Designing a minibinder against a HEPN domain-containing protein

The binder covers a surface of this HEPN domain-containing protein where helices and loops lie beside a stretch of β-strand, mixing aromatic, aliphatic and charged side chains.

Target sequence: MIKNISSFEFRKKTHQYWYNKSSDLRASAGALWFAMRDSDNNIAEQLKLGSGFSMRIACYPVFPMLCGLSLEVLYKAICVRKDIKFNSTHNLIFLARDAQIDITDEESKFLKIFTESIIWNGKYPVPSDKQKHEYDKLNELRYDLLFDKIKIGSLDGYKPNGKLNWENFNNIWLKAAHDYHLLDHSEFN

Starting 67-residue minibinder: MIEILIYGNGDYDEVIIEIVDKDEDDPDAEVRYDELHFRNLDEDQLEELVEELKEIYGDDVPVYFLN

Structure prediction before any mutation:
Amino acid sequence: MIKNISSFEFRKKTHQYWYNKSSDLRASAGALWFAMRDSDNNIAEQLKLGSGFSMRIACYPVFPMLCGLSLEVLYKAICVRKDIKFNSTHNLIFLARDAQIDITDEESKFLKIFTESIIWNGKYPVPSDKQKHEYDKLNELRYDLLFDKIKIGSLDGYKPNGKLNWENFNNIWLKAAHDYHLLDHSEFN
Amino acid sequence: MIEILIYGNGDYDEVIIEIVDKDEDDPDAEVRYDELHFRNLDEDQLEELVEELKEIYGDDVPVYFLN
Repeated sequence: MIKNISSFEFRKKTHQYWYNKSSDLRASAGALWFAMRDSDNNIAEQLKLGSGFSMRIACYPVFPMLCGLSLEVLYKAICVRKDIKFNSTHNLIFLARDAQIDITDEESKFLKIFTESIIWNGKYPVPSDKQKHEYDKLNELRYDLLFDKIKIGSLDGYKPNGKLNWENFNNIWLKAAHDYHLLDHSEFN
Repeated sequence: MIEILIYGNGDYDEVIIEIVDKDEDDPDAEVRYDELHFRNLDEDQLEELVEELKEIYGDDVPVYFLN
């Protein structure tokens, strides 16, 4: 007996569609990264966003959201390819675990930032009321991982240390993509 | 020439300072010199911050408050 599969079910079970979507999201994150580095603010001017608009500030919470969405779909692609059931979640640490991808302590901190960016920080000014403590928790993690402490007079301040960048995201992505591609060999044998 | 750009959200929960160097021969070109973040400033602390930045970059440095 041959079972008919809808277009929806076929796409859902075909790991290549998940991988390609992740690759497109990765490219989108890269494009946004270059837009954030527009030192003369030409993009905001061409888009007529108004005097004082900063592309760098506007894109800052959106870049990690795109990074996170790309990784979410990649971890799901690995799960589909390995025939592993995964939960419907944005928690990237849980999804990496489901996909059986080893994550270092530092990578885990990036994944926590990316996860919160998907859930709220890339989309809303605050999380939901039931997640109120995540606002402070994310800010503590951001200032610990992504900034160095400085002083200006008696004032305590922070300077970006450069760790939120394309290379650090891309290294996390490539680590998982490498594991995904190792399965090419097992499928031929 | 150095300019100081100050971005706040109105409640000073997070204040972002960009220090930019504009080429006097090409005013459309600028190079970001530094970026500083300050949390939970009140109005007096923001005034102190501006004074400290002028001590570093000069009393005549232009300071722009932006959103």

All structures and binding changes described here are computed, and none comes from a laboratory measurement. Each mutant is built on and compared with the current lead, initially the starting design. Replacements are always in the binder, and the residues they contact are the target's.

What does Arg39→Tyr + Leu49→Tyr do? Arg39, on the binder's third strand, rests against Tyr143 and Tyr158, while Leu49, on its helix, touches Ile152 and Leu155. The mutant is expected to be a far weaker binder and is dropped. It has no reliable modelled placement on the target, so neither tyrosine's contacts can be read.

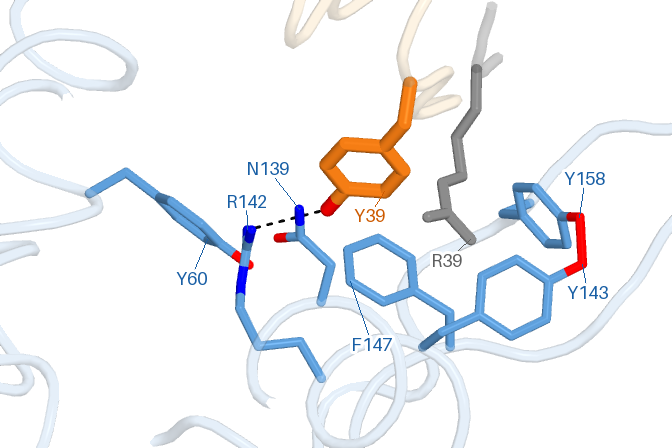
Arg39→Tyr near target Arg142, Tyr143 and Tyr158, with the old side chain gray, the new one orange and target residues blue. These views use one predicted model apiece and draw its polar contacts as dashes; some don't hold up in repeat predictions, and the text doesn't count them.

How does Ala29→Lys + Leu36→Met fare? Ala29 sits in a loop without a lasting target contact, and Leu36, on the third strand, lies against Ile150 and Ile152. The pair is predicted to boost binding and becomes the current lead. Lys29 makes no stable contact either, while Met36 keeps both isoleucines. Binder His37 gains a hydrogen bond and packing with Tyr143 but leaves Pro160. Flexible methionine may let the strand settle differently, though its effect is not isolated.

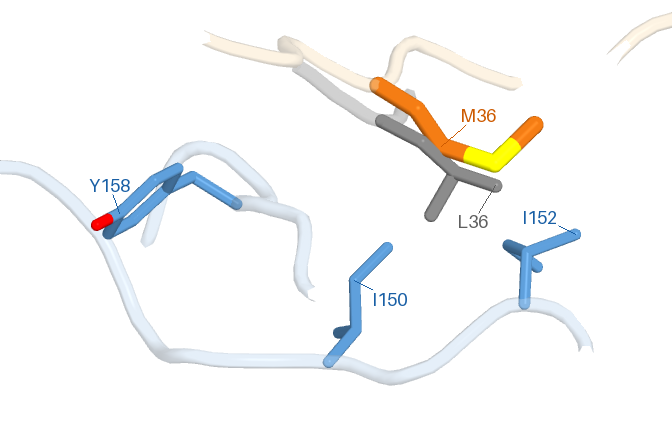
Leu36→Met with target Ile150, Ile152 and Tyr158.

What follows from Glu30→Gln + Val31→Thr? Both third-strand residues only graze the target loop around Ser39 and Asp40. Predicted binding is essentially unchanged, and the current lead stays. Gln30 meets Asn41 and Thr31 hydrogen-bonds to Asp40, but polar contacts at the rim may do little more than replace contacts with water.

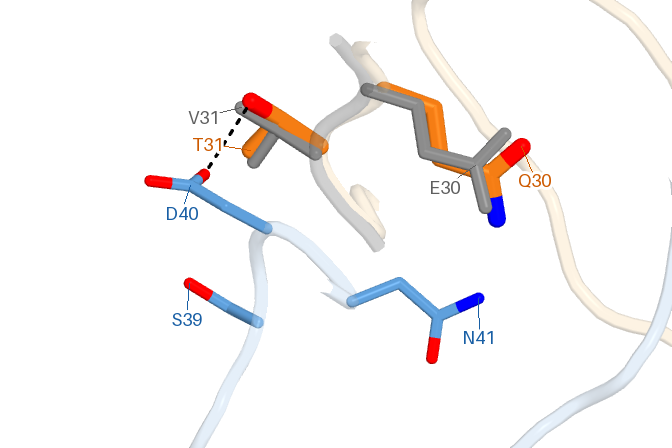
Glu30→Gln + Val31→Thr with target Ser39, Asp40 and Asn41.

And Asp34→Ala + His37→Phe? On the third strand, Asp34 forms a salt bridge with Lys159. His37 touches Tyr143 and Phe147 and pairs its backbone with Tyr158. The mutant is expected to bind about as well as the current lead and is not kept. Ala34 loses the bridge, while Phe37 gives up Tyr143, adds Tyr60 and Pro160, and retains its other partners. Gains and losses may cancel.

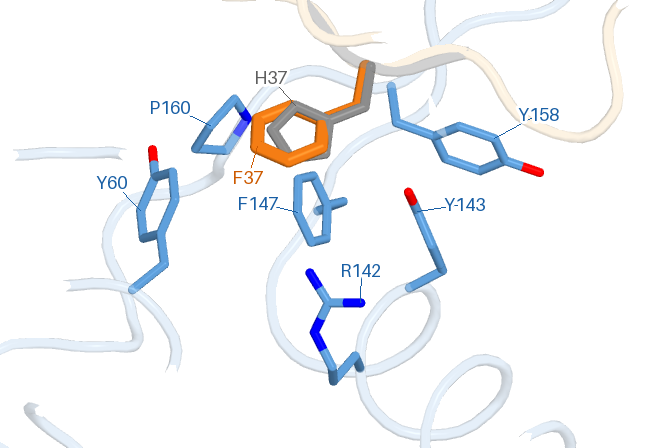
His37→Phe with target Tyr60, Tyr143, Phe147, Tyr158 and Pro160.

What comes of Asp13→Glu + His37→Trp? Loop residue Asp13 has no persistent contact in the current lead, and His37 again starts beside Tyr143, Phe147 and Tyr158. This mutant is expected to be a stronger binder and takes over as the current lead. The longer Glu13 packs against Tyr135 and hydrogen-bonds to it. Trp37 spans Tyr60, Tyr143, Phe147 and Pro160 while preserving the backbone pairing. Its broad ring plausibly fills this aromatic patch better, although Glu13 may share the credit.

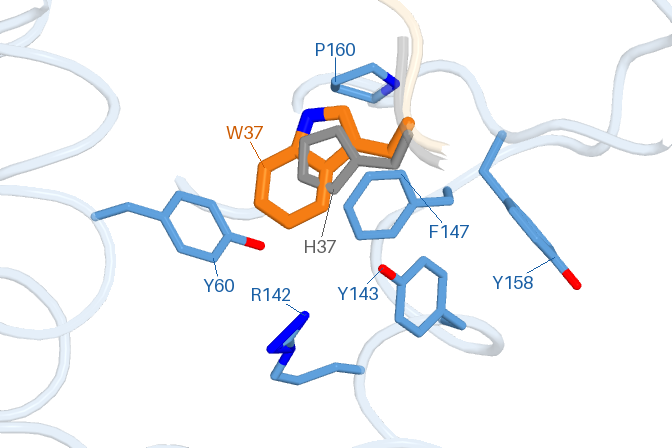
His37→Trp with target Tyr60, Tyr143, Phe147, Tyr158 and Pro160.

How does Glu18→His + Glu30→Gln compare? Glu18, on the second strand, hydrogen-bonds to Ser54, and Glu30 skims Ser39, Asp40 and Asn41. Together the replacements are predicted to boost binding, and both carry forward in the current lead. His18 now lies against Ile57, and Gln30 against Asn41. A ring may cover isoleucine better than a carboxylate does, and the earlier Gln30 mutant brought no gain, which hints at His18 without proving it.

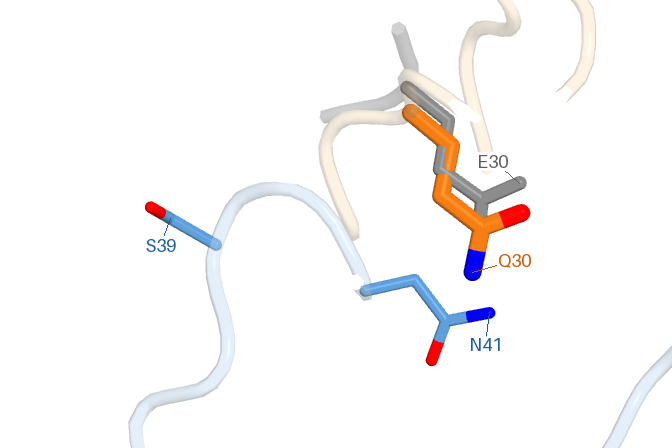
Glu30→Gln with target Ser39 and Asn41.

What happens with His18→Ser + Arg39→Asn? His18 touches Ile57, and Arg39 by now forms a salt bridge with Glu140 as well as lying along Tyr143 and Tyr158. A weaker binder is expected, so the current lead stands. Ser18 loses hold of the target, Asn39 makes only a hydrogen bond to Tyr143, and binder Glu13 parts from Tyr135. Both new side chains are probably too short to do their predecessors' work.

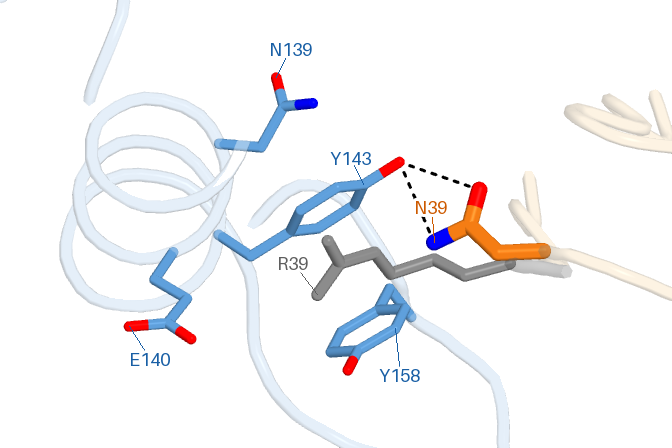
Arg39→Asn with target Asn139, Glu140, Tyr143 and Tyr158.

What about Glu13→Phe + Arg32→Tyr? Glu13 hydrogen-bonds to Tyr135, while third-strand Arg32 packs against Arg56 despite their shared positive charge. The change is predicted to diminish binding sharply and is discarded. Phe13 finds no lasting partner, Tyr32 only brushes Arg56 and Ile57, and binder Glu35 stops packing against Arg56. The rings apparently cannot stand in for the long polar side chains.

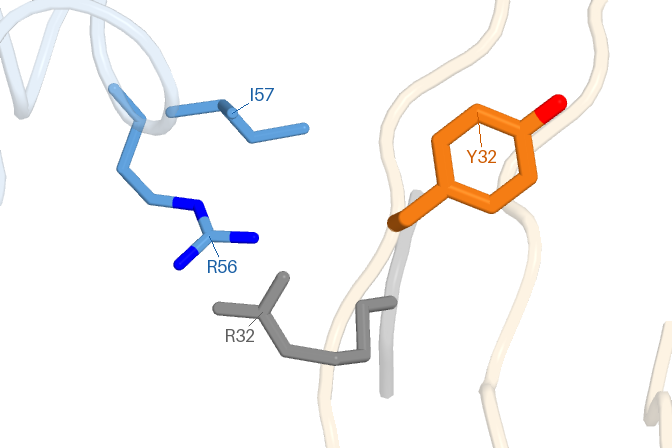
Arg32→Tyr with target Arg56 and Ile57, the old binder laid onto the new pose.

Where does Lys29→Ala + Glu35→Leu leave the design? Lys29 only grazes Asp40, whereas third-strand Glu35 touches Pro160 and forms a salt bridge with Arg56. The mutant is expected to be a much weaker binder and is set aside. Ala29 has no stable contact, Leu35 touches Ile57 instead, and binder His18 loses Ile57. Removing the counter-charge to Arg56 is a likely cause.

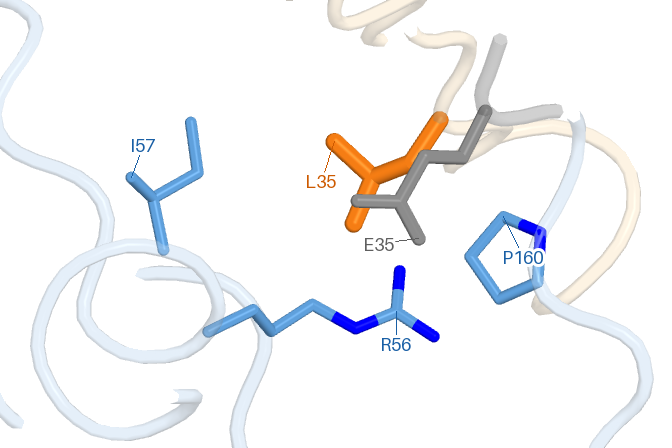
Glu35→Leu with target Arg56, Ile57 and Pro160.

What is the effect of Arg39→Ala + Leu53→Tyr? Arg39 engages Glu140, Tyr143 and Tyr158, and Leu53, on the helix, has only a faint contact with Ile152. These replacements are predicted to diminish binding and are not adopted. Ala39 keeps just Tyr143, and Tyr53 remains marginal. Binder Met36 shifts from Ile150 and Ile152 to Gly157, Tyr158 and Lys159. The lost bridge and the displaced methionine could both contribute.

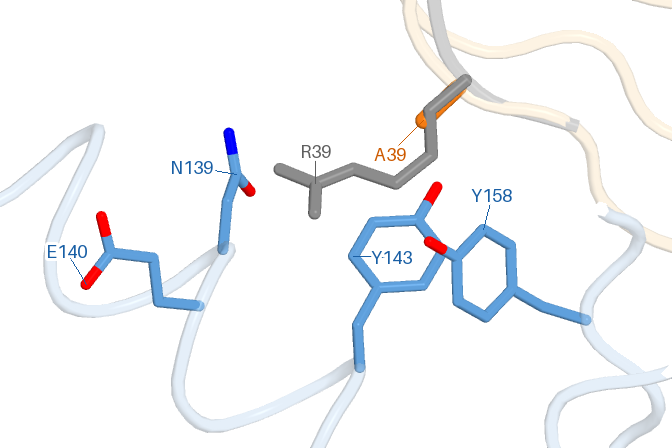
Arg39→Ala with target Asn139, Glu140, Tyr143 and Tyr158.

How does Ile16→Lys + Asp34→Ser turn out? Ile16, on the second strand, sits against Ile57, and Asp34 pairs with Lys159. The result is expected to be a weaker binder, leaving the current lead in place. Lys16 still touches Ile57, and Ser34 hydrogen-bonds to Lys159. Since an earlier mutant lost that salt bridge without net cost, a charge beside hydrophobic Ile57 is the more tempting explanation, though an unproven one.

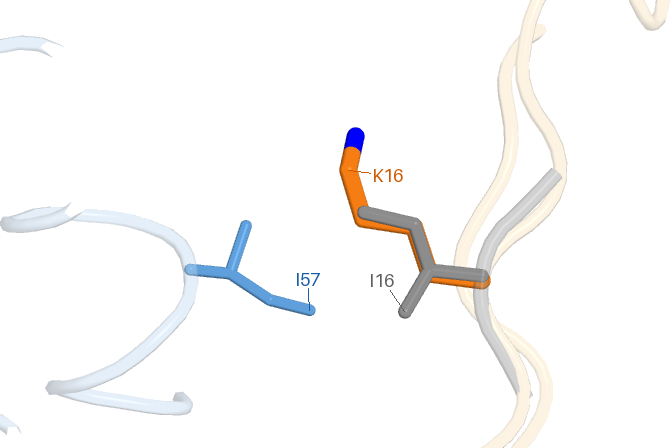
Ile16→Lys with target Ile57.

What does Tyr7→Phe + Arg32→Glu bring? Tyr7, on the first strand, touches Ser54 and Ile57 and hydrogen-bonds to the backbone of Gly52. Arg32 lies against Arg56. The pair is predicted to diminish binding and is rejected. Phe7 keeps the packing but lacks the hydroxyl for the hydrogen bond. Glu32 forms a salt bridge with Arg56, yet binder Glu35 no longer packs there, so the new bridge may disturb an existing arrangement.

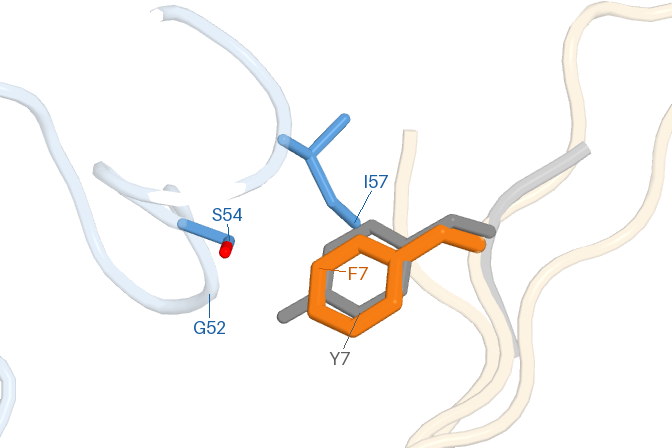
Tyr7→Phe with target Gly52, Ser54 and Ile57.

And Arg32→Glu + Trp37→Ile? Arg32 adjoins Arg56, and Trp37 covers Tyr60, Tyr143, Phe147 and Pro160. This mutant is expected to be a weaker binder and is not carried forward. Glu32 bridges to Arg56 and gains a backbone hydrogen bond with Ser39, but binder Glu35 again loses its packing against Arg56. Ile37 keeps the backbone pairing but misses Tyr60 and Pro160, suggesting that it underfills the patch.

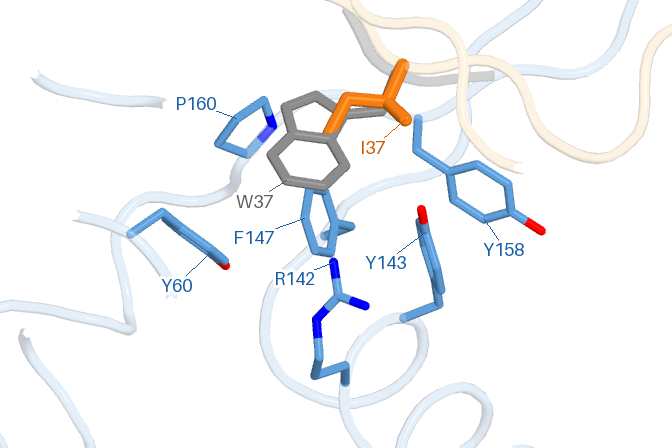
Trp37→Ile with target Tyr60, Tyr143, Phe147, Tyr158 and Pro160.

What results from Glu35→Leu + Leu66→Ile? Glu35 contacts Arg56 and Pro160, and Leu66, on the fourth strand, rests on Gly52. The combination is predicted to diminish binding greatly, and the current lead remains. Leu35 touches Arg56 and Ile57 but cannot form a salt bridge, while Ile66 only skims Ser51 and Gly52. Both Leu35 mutants fall steeply with different companions, which implicates the loss of Glu35.

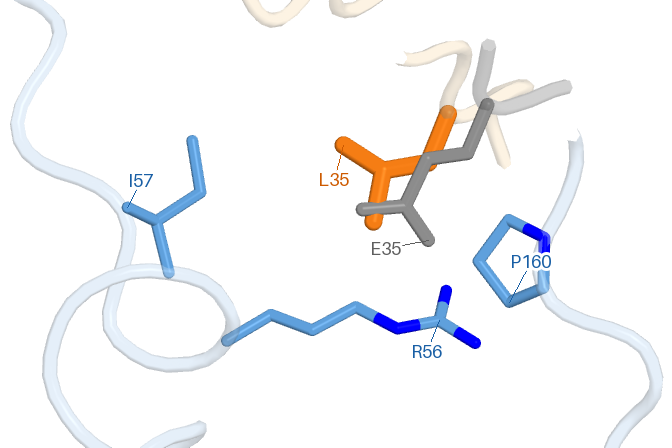
Glu35→Leu with target Arg56, Ile57 and Pro160.

How does Glu14→Ala + Arg39→Tyr perform? Glu14, on the second strand, forms a salt bridge with Arg142 and hydrogen-bonds to Tyr143. Arg39 engages Glu140, Tyr143 and Tyr158. A far weaker binder is expected, and the mutant is dropped. Ala14 loses its partners, and binder Trp37 leaves Tyr143. Tyr39 keeps both tyrosines and hydrogen-bonds to Tyr143, but loses Glu140. The missing salt bridges probably outweigh the aromatic packing.

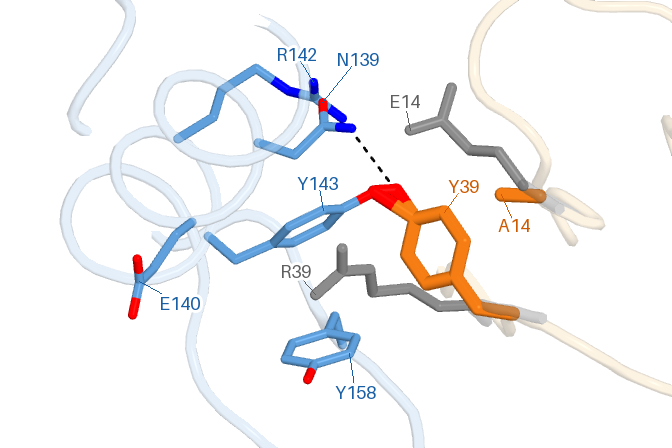
Glu14→Ala + Arg39→Tyr with target Glu140, Arg142, Tyr143 and Tyr158.

The best design overall carries Asp13→Glu + Glu18→His + Ala29→Lys + Glu30→Gln + Leu36→Met + His37→Trp. Its interface is modelled with confidence, and it is expected to be a far stronger binder than the starting design.

Final sequence: MIEILIYGNGDYEEVIIHIVDKDEDDPDKQVRYDEMWFRNLDEDQLEELVEELKEIYGDDVPVYFLN

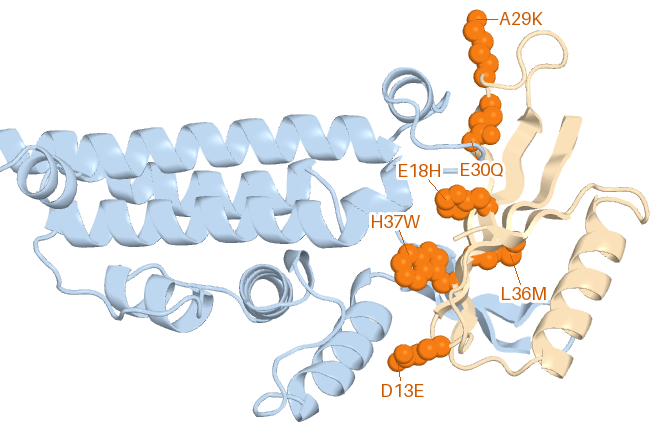
The whole final complex, with the target pale blue, the binder pale orange and side chains that differ from the start as orange spheres.

What does this target want from a binder? Because replacements came in pairs, preferences at single positions are inferences. The predictions favor a strand that pairs with target Tyr158 and places a large aromatic, tryptophan at binder position 37, across Tyr60, Tyr143, Phe147 and Pro160. Hydrophobic Met36, Phe38 and Leu49 cover the target's Ile152 region, while Tyr7, Ile16 and His18 gather around target Ile57. Long charged side chains complete the interface: binder Glu35 faces Arg56, Arg39 faces Glu140, Glu14 faces Arg142, and Glu13 reaches Tyr135.

The predictions argue against leucine at binder position 35, short side chains or tyrosine at 39, and isoleucine at 37. More tentatively, they disfavor lysine at 16 and removing the Tyr7 hydroxyl. They also favor leaving binder Arg32 in place, even though glutamate there looks like the better charge match for target Arg56.